# Side-chain preferences of a minibinder against a Pseudonocardiaceae ferredoxin-domain protein

The surface covered by the binder consists of two helical segments and their neighbouring loops, where hydrophobic side chains lie among charged ones. It belongs to a (2Fe-2S) ferredoxin domain-containing protein from Pseudonocardiaceae, and the binder is a helical design of 72 residues. Every structure and binding outcome described here is computed rather than measured.

Target sequence: MAHVTVCRGCCCGTVKKHPEYDHDEQLRRLEAVAERSGGRVRVRTADCLDACENSNIVVVKPPGAKPVWLGLVLHDAVMDDLEQWLTTGGPLPAKLELNRVTPPAQSD

Starting binder sequence: NPPFSEEEVYRVLERVRERLLRDGYSPEKVREAMEIIRRRVRAMGAERFSEFALTEEELFEHIYEAARRILN

Predicted starting complex, target first:
Amino acid sequence: MAHVTVCRGCCCGTVKKHPEYDHDEQLRRLEAVAERSGGRVRVRTADCLDACENSNIVVVKPPGAKPVWLGLVLHDAVMDDLEQWLTTGGPLPAKLELNRVTPPAQSD
Amino acid sequence: NPPFSEEEVYRVLERVRERLLRDGYSPEKVREAMEIIRRRVRAMGAERFSEFALTEEELFEHIYEAARRILN
Repeated sequence: MAHVTVCRGCCCGTVKKHPEYDHDEQLRRLEAVAERSGGRVRVRTADCLDACENSNIVVVKPPGAKPVWLGLVLHDAVMDDLEQWLTTGGPLPAKLELNRVTPPAQSD
Repeated sequence: NPPFSEEEVYRVLERVRERLLRDGYSPEKVREAMEIIRRRVRAMGAERFSEFALTEEELFEHIYEAARRILN
């Protein structure tokens, strides 16, 4: 079972910081993947992951692997790649490596 | 305010490409990895993408580490 944690606190998922992006649709897309997965993917939200400078943050914990922190998840192309990865499984695809960030977030 | 212009971001991409070649990675594989990176930067917009980093060196390291993960 892969665990997906979607940040929805601090600046994540807010129209104030990212007014042009449909944050509710982002969450709905991920929940739809989990529902289609037959129990292989579980999605939850978390209030603050202490990484809001790179919002929107999505953390994926694949079965048997270390968590992958994805930042600046604010574009349909990134969401398409993320959804495909969650659907197929396996290692982090090359297309998503550029969105990988190191937790905890760097200070200014 | 984003820290970097589009020109600066693409210049950093060239620095990464050159560094990977000096590190001994296959030129063909470096070309493939850099194409993936360039497409992602274009899809997000260079200005948005540069928000991962506060300094040019941080931006370089972010991209370089991603490229190494793609190549390995």

Each candidate makes one change to the binder and is compared with the reference, the best design so far, beginning with the starting sequence.

## 1. p.Arg39Glu

Binder Arg39, in helix 2, has no steady contact with the target. With glutamate here, the candidate is expected to be a stronger binder and becomes the reference. Glu39 forms a salt bridge with target Lys95, against which binder Ile36 now packs. The benefit may owe more to removing a positive charge near that lysine than to the bridge itself.

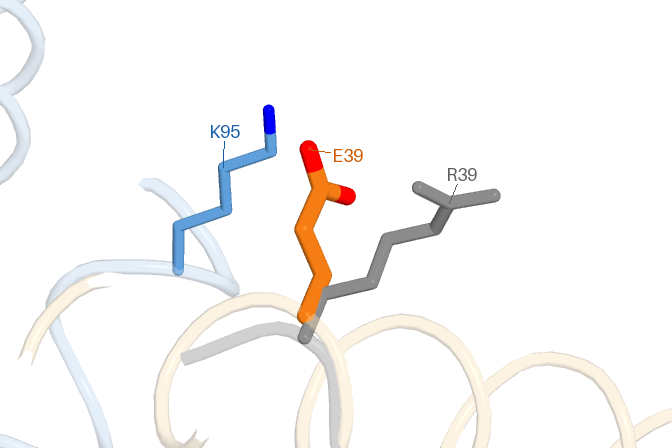
The p.Arg39Glu change beside target Lys95, with the old side chain gray, the new one orange and the target blue. Dashes in these pictures mark polar contacts in a single prediction; some don't hold up in repeat predictions, and the text doesn't count them.

## 2. p.Met44Tyr

Binder Met44, in helix 2, rests against target Leu72, His75 and Val78, and its backbone hydrogen-bonds to His75. Tyrosine is expected to give a weaker binder. It keeps the His75 and Val78 packing and hydrogen-bonds to target Asn99, but loses Leu72, while binder Arg40 loses its bond to the target Lys95 backbone. A rigid ring probably fits here less well than flexible methionine.

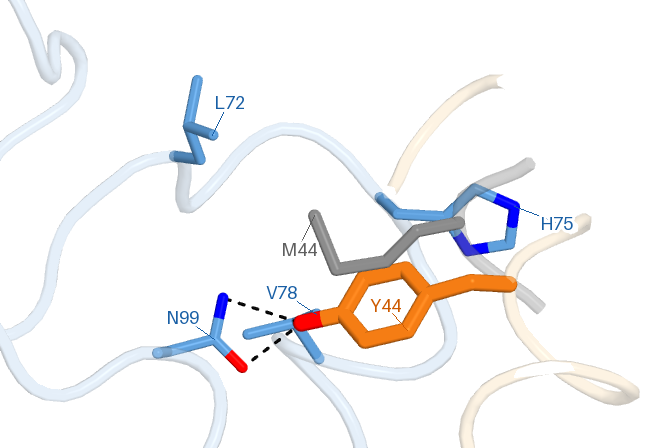
The p.Met44Tyr change among target Leu72, His75, Val78 and Asn99.

## 3. p.Arg40Lys

From helix 2, binder Arg40 packs against target Val78 and Leu98, forms a salt bridge with Asp81 and hydrogen-bonds to the Lys95 backbone. The lysine candidate is expected to be a weaker binder. Lys40 retains most of these interactions and adds a hydrogen bond to target Asn99, but neither it nor binder Met44 packs against Val78, and the salt bridge from binder Glu39 disappears. Arginine's shape thus seems to matter beyond its charge.

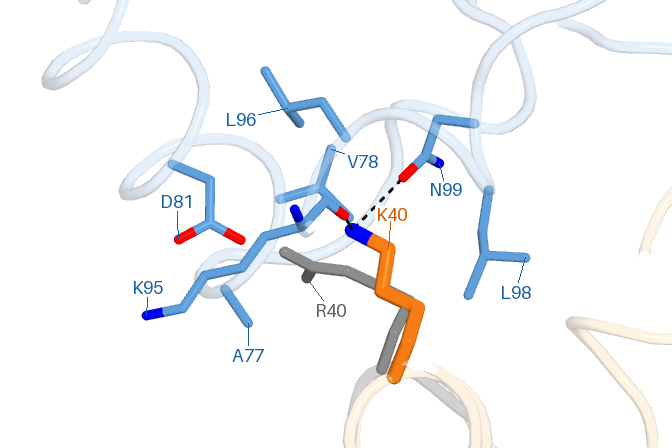
The p.Arg40Lys change with target Val78, Asp81, Lys95, Leu98 and Asn99.

## 4. p.His62Glu

Binder His62, in helix 4, hydrogen-bonds to the backbone of target Leu98. A weaker binder is expected when glutamate replaces it. Glu62 finds no lasting partner, and binder Met44, Phe49 and Phe52 each lose packing, although Arg40 and Arg48 gain hydrogen bonds. The histidine's bond plausibly helps seat the binder.

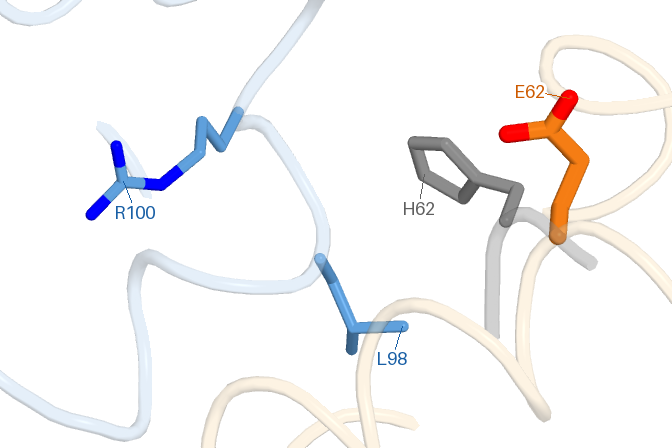
The p.His62Glu change near target Leu98 and Arg100.

## 5. p.Ile70Arg

Further along helix 4, binder Ile70 lies against target Ala94 and Glu97. With arginine, the design is expected to be a far weaker binder. No reliable bound arrangement emerges, so new contacts cannot be assigned. A long, charged side chain may be unable to replace isoleucine's compact nonpolar packing.

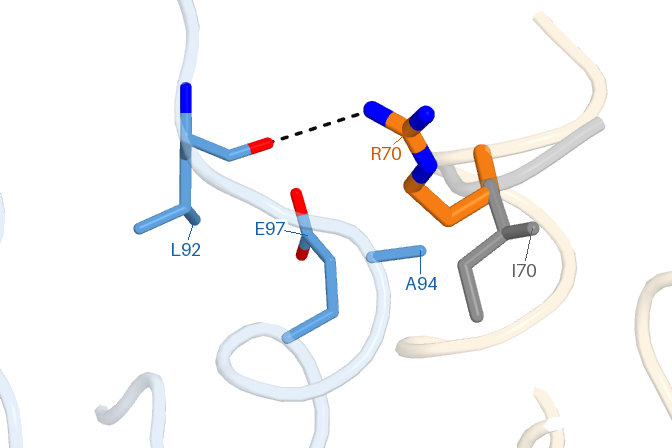
The p.Ile70Arg change with target Leu92, Ala94 and Glu97.

## 6. p.Arg69Glu

Binder Arg69, also in helix 4, packs against target Glu97 and Arg100, forming a salt bridge with the former while sharing the latter's charge. Reversing its charge is expected to produce a much weaker binder. The complex cannot be modelled with confidence. Repulsion from Glu97 may outweigh any attraction to Arg100.

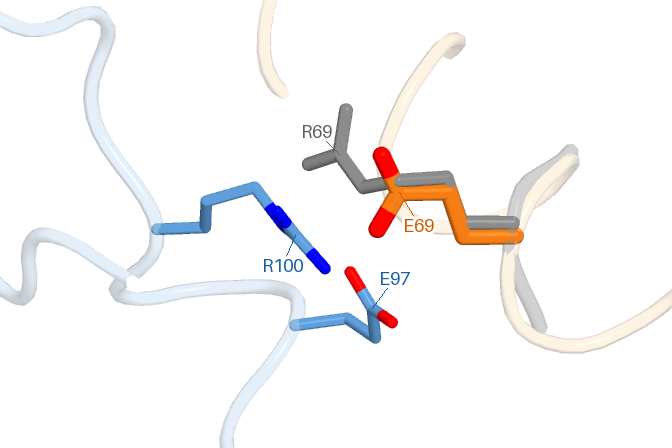
The p.Arg69Glu change, laid onto the reference's pose, with target Glu97 and Arg100.

## 7. p.Glu39Asp

Aspartate shortens binder Glu39, which pairs with target Lys95. This candidate is expected to bind about as well as the reference, which keeps Glu39. Asp39 makes no persistent contact, suggesting that the salt bridge contributes little.

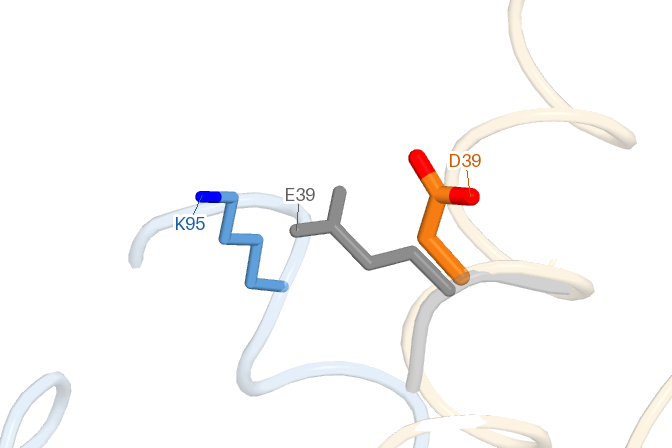
The p.Glu39Asp change beside target Lys95.

## 8. p.Met44Asn

Asparagine replaces binder Met44, which spans target Leu72, His75 and Val78. The result is expected to be a weaker binder. Asn44 preserves only the packing and backbone hydrogen bond with His75, and is probably too short and polar to cover the two aliphatic residues.

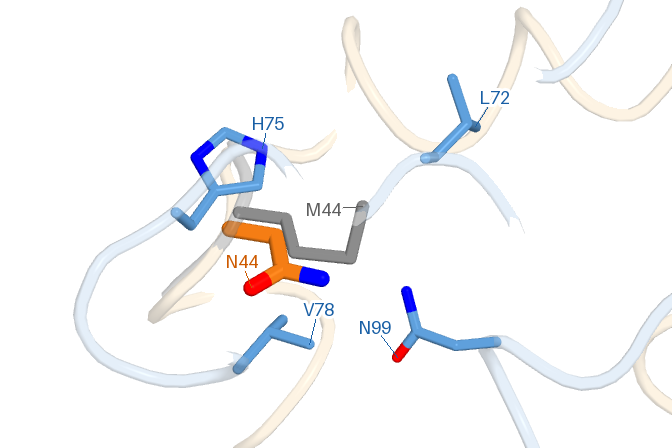
The p.Met44Asn change among target Leu72, His75, Val78 and Asn99.

## 9. p.Met44Phe

The same methionine, lying across target Leu72, His75 and Val78, becomes phenylalanine. The expectation is a weaker binder. Phe44 touches His75 and Val78 but loses Leu72 and the backbone hydrogen bond, so hydrophobicity alone appears insufficient.

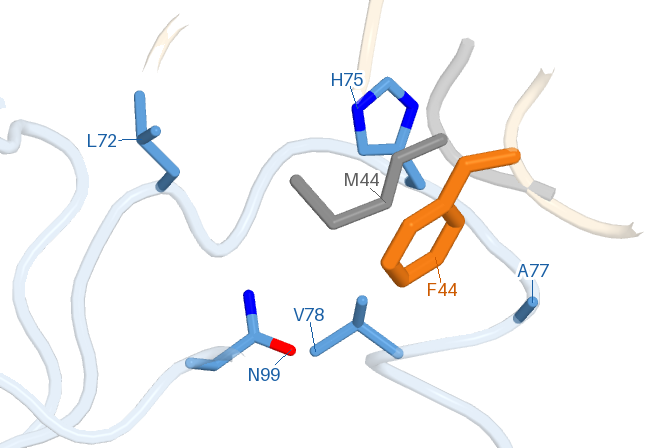
The p.Met44Phe change among target Leu72, His75, Ala77, Val78 and Asn99.

## 10. p.Arg40Phe

Phenylalanine takes the place of binder Arg40, which links target Val78, Asp81, Lys95 and Leu98. A far weaker binder is expected, and its placement on the target is uncertain. The likely reason is that the ring can supply neither the salt bridge nor the side-chain hydrogen bond.

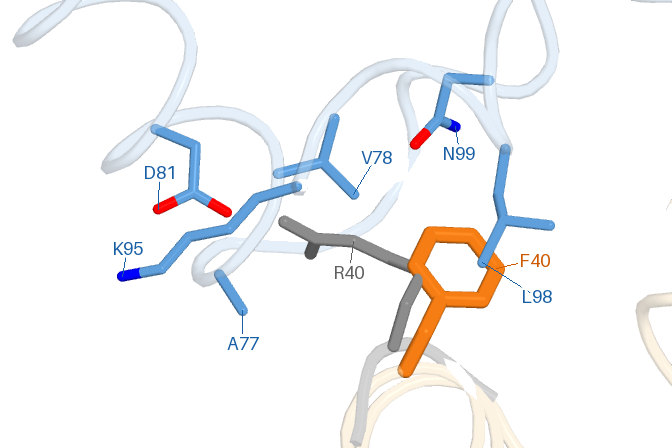
The p.Arg40Phe change with target Val78, Asp81, Lys95 and Leu98.

## 11. p.Arg40Pro

Binder Arg40, with its polar links to target Asp81 and Lys95 and its packing against Val78 and Leu98, becomes proline. This candidate is expected to be a much weaker binder, and it yields no dependable complex. Proline lacks arginine's reach and charge and may also distort helix 2.

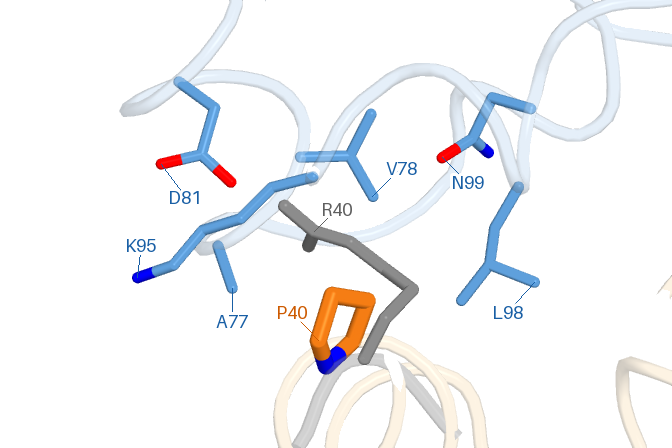
The p.Arg40Pro change with target Val78, Asp81, Lys95 and Leu98.

## 12. p.Arg48Ala

In helix 3, binder Arg48 forms a salt bridge with target Glu20 and leans on Leu74 and His75. Trimming it to alanine is expected to make a stronger binder, and the change is carried forward. Ala48 only grazes target Leu72 and His75, so the contacts do not explain the gain.

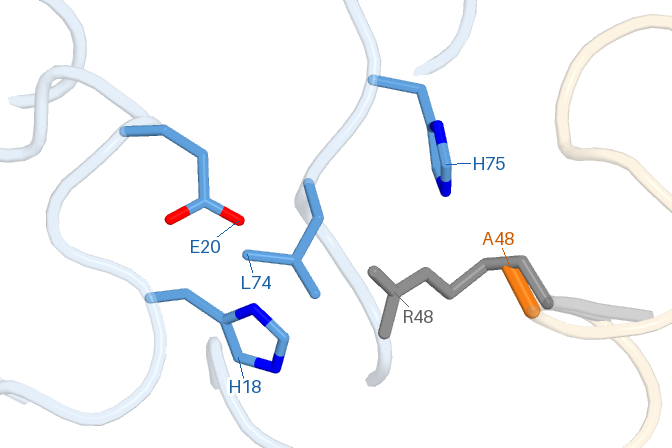
The p.Arg48Ala change with target His18, Glu20, Leu74 and His75.

## 13. p.His62Lys

Lysine replaces binder His62, the hydrogen-bond partner of the target Leu98 backbone. The design is expected to be a weaker binder. Lys62 holds no steady contact, and binder Phe52 leaves target Gly71, although the backbone of binder Glu51 gains a bond to target Asn54. As with glutamate, losing the histidine's bond is the probable cost.

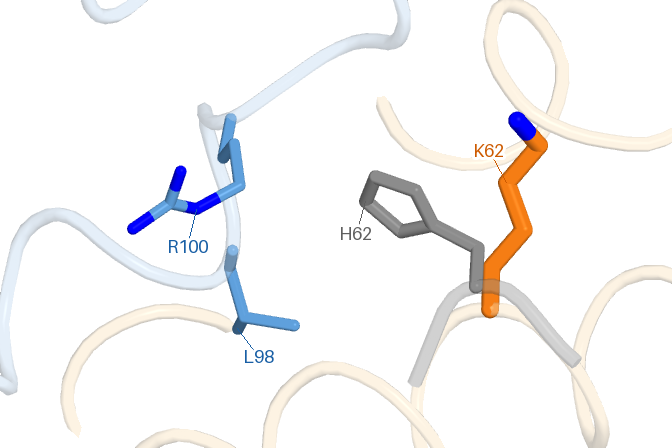
The p.His62Lys change near target Leu98 and Arg100.

## 14. p.Ile37Val

Binder Ile37, in helix 2, sits against target Leu98. The valine candidate is expected to be a stronger binder and takes over as the reference. Val37 touches the same leucine, leaving no evident explanation in the contacts, though the smaller side chain may fit more easily.

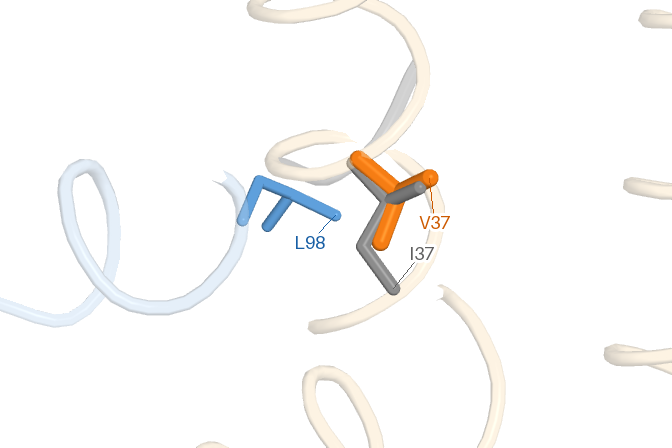
The p.Ile37Val change beside target Leu98.

## 15. p.Ala43Glu

Binder Ala43, in helix 2, makes only glancing contact with target His75 and Ala77. Glutamate is expected to yield a stronger binder and is retained. Glu43 packs against Ala77 and forms a salt bridge with target Lys95, against which binder Glu39 now packs. These gains apparently outweigh the like charges brought together, binder Glu43 near target Asp81 and binder Arg40 near Lys95.

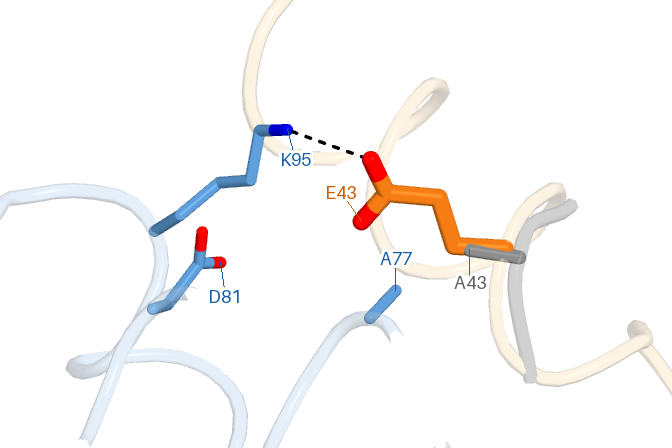
The p.Ala43Glu change with target Ala77, Asp81 and Lys95.

## 16. p.Phe52Tyr

Binder Phe52, in helix 3, covers target Gly71, Leu72, Asn99 and Val101. Tyrosine leaves predicted binding essentially unchanged and is not adopted. It keeps this packing and adds hydrogen bonds to Asn99 and the Gly71 backbone, but binder Met44 loses Leu72. The effects may cancel.

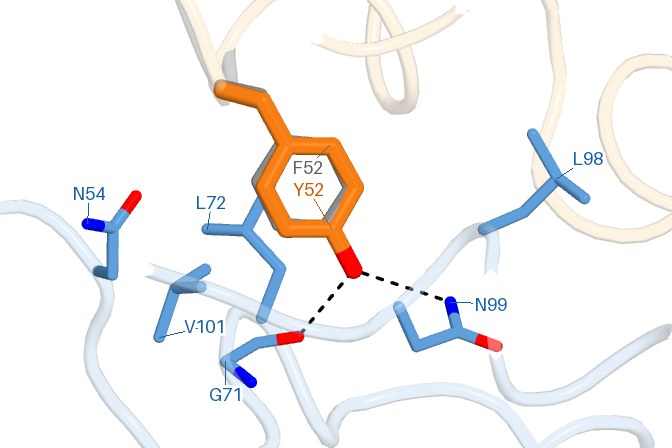
The p.Phe52Tyr change among target Gly71, Leu72, Asn99 and Val101.

## 17. p.Glu39Gln

Binder Glu39, now resting against target Lys95, becomes neutral glutamine. Neither a stronger nor a weaker binder is expected, and the reference stands. Gln39 only brushes the lysine, which suggests that negative charge is dispensable here.

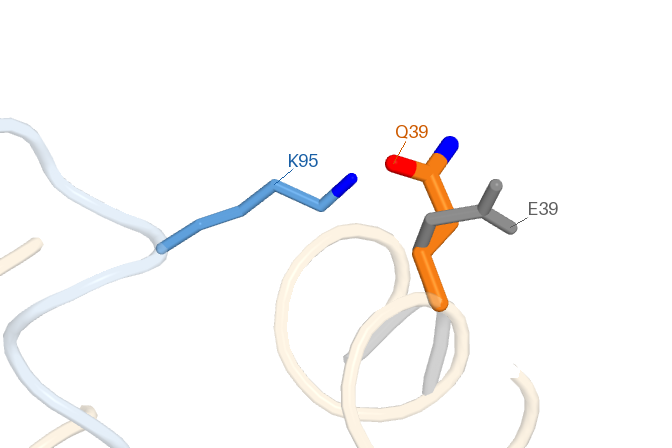
The p.Glu39Gln change beside target Lys95.

## The resulting design and the target's preferences

The best design is candidate 15, which combines p.Ile37Val, p.Arg39Glu, p.Ala43Glu and p.Arg48Ala. It is expected to be a far stronger binder than the start, and its interface is predicted with confidence.

Final binder sequence: NPPFSEEEVYRVLERVRERLLRDGYSPEKVREAMEIVRERVREMGAEAFSEFALTEEELFEHIYEAARRILN

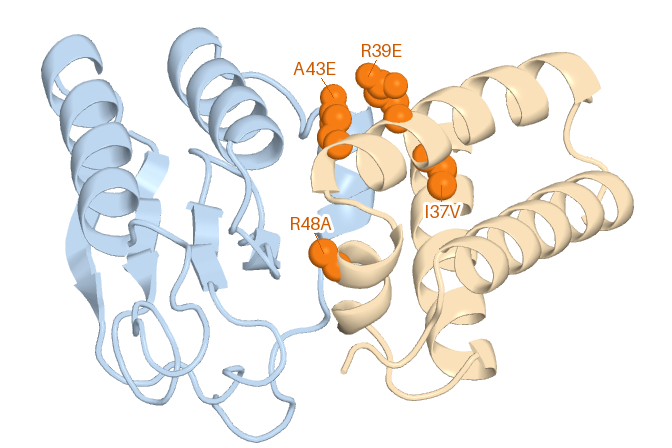
The whole final complex, with the target pale blue, the binder pale orange and side chains that differ from the start as orange spheres.

The predictions favor a binder that surrounds target Leu98 with nonpolar side chains, here Val37, Phe49 and Ala66, although the latter two are not varied. Arg40 appears central, combining packing with polar bonds to target Asp81, Lys95 and Asn99. The binder's other preferred anchors are flexible Met44 across target Leu72, His75 and Val78, His62 at the Leu98 backbone, and positive Arg69 and hydrophobic Ile70 beside target Glu97.

Around these, the predictions favor glutamate at binder position 43 and alanine over arginine at 48. Position 39 accepts an acidic residue or glutamine, and position 52 either phenylalanine or tyrosine. They argue against arginine at 39, lysine at 40, aromatic rings or asparagine at 44, and glutamate or lysine at 62. The largest predicted penalties come from phenylalanine or proline at 40, glutamate at 69 and arginine at 70.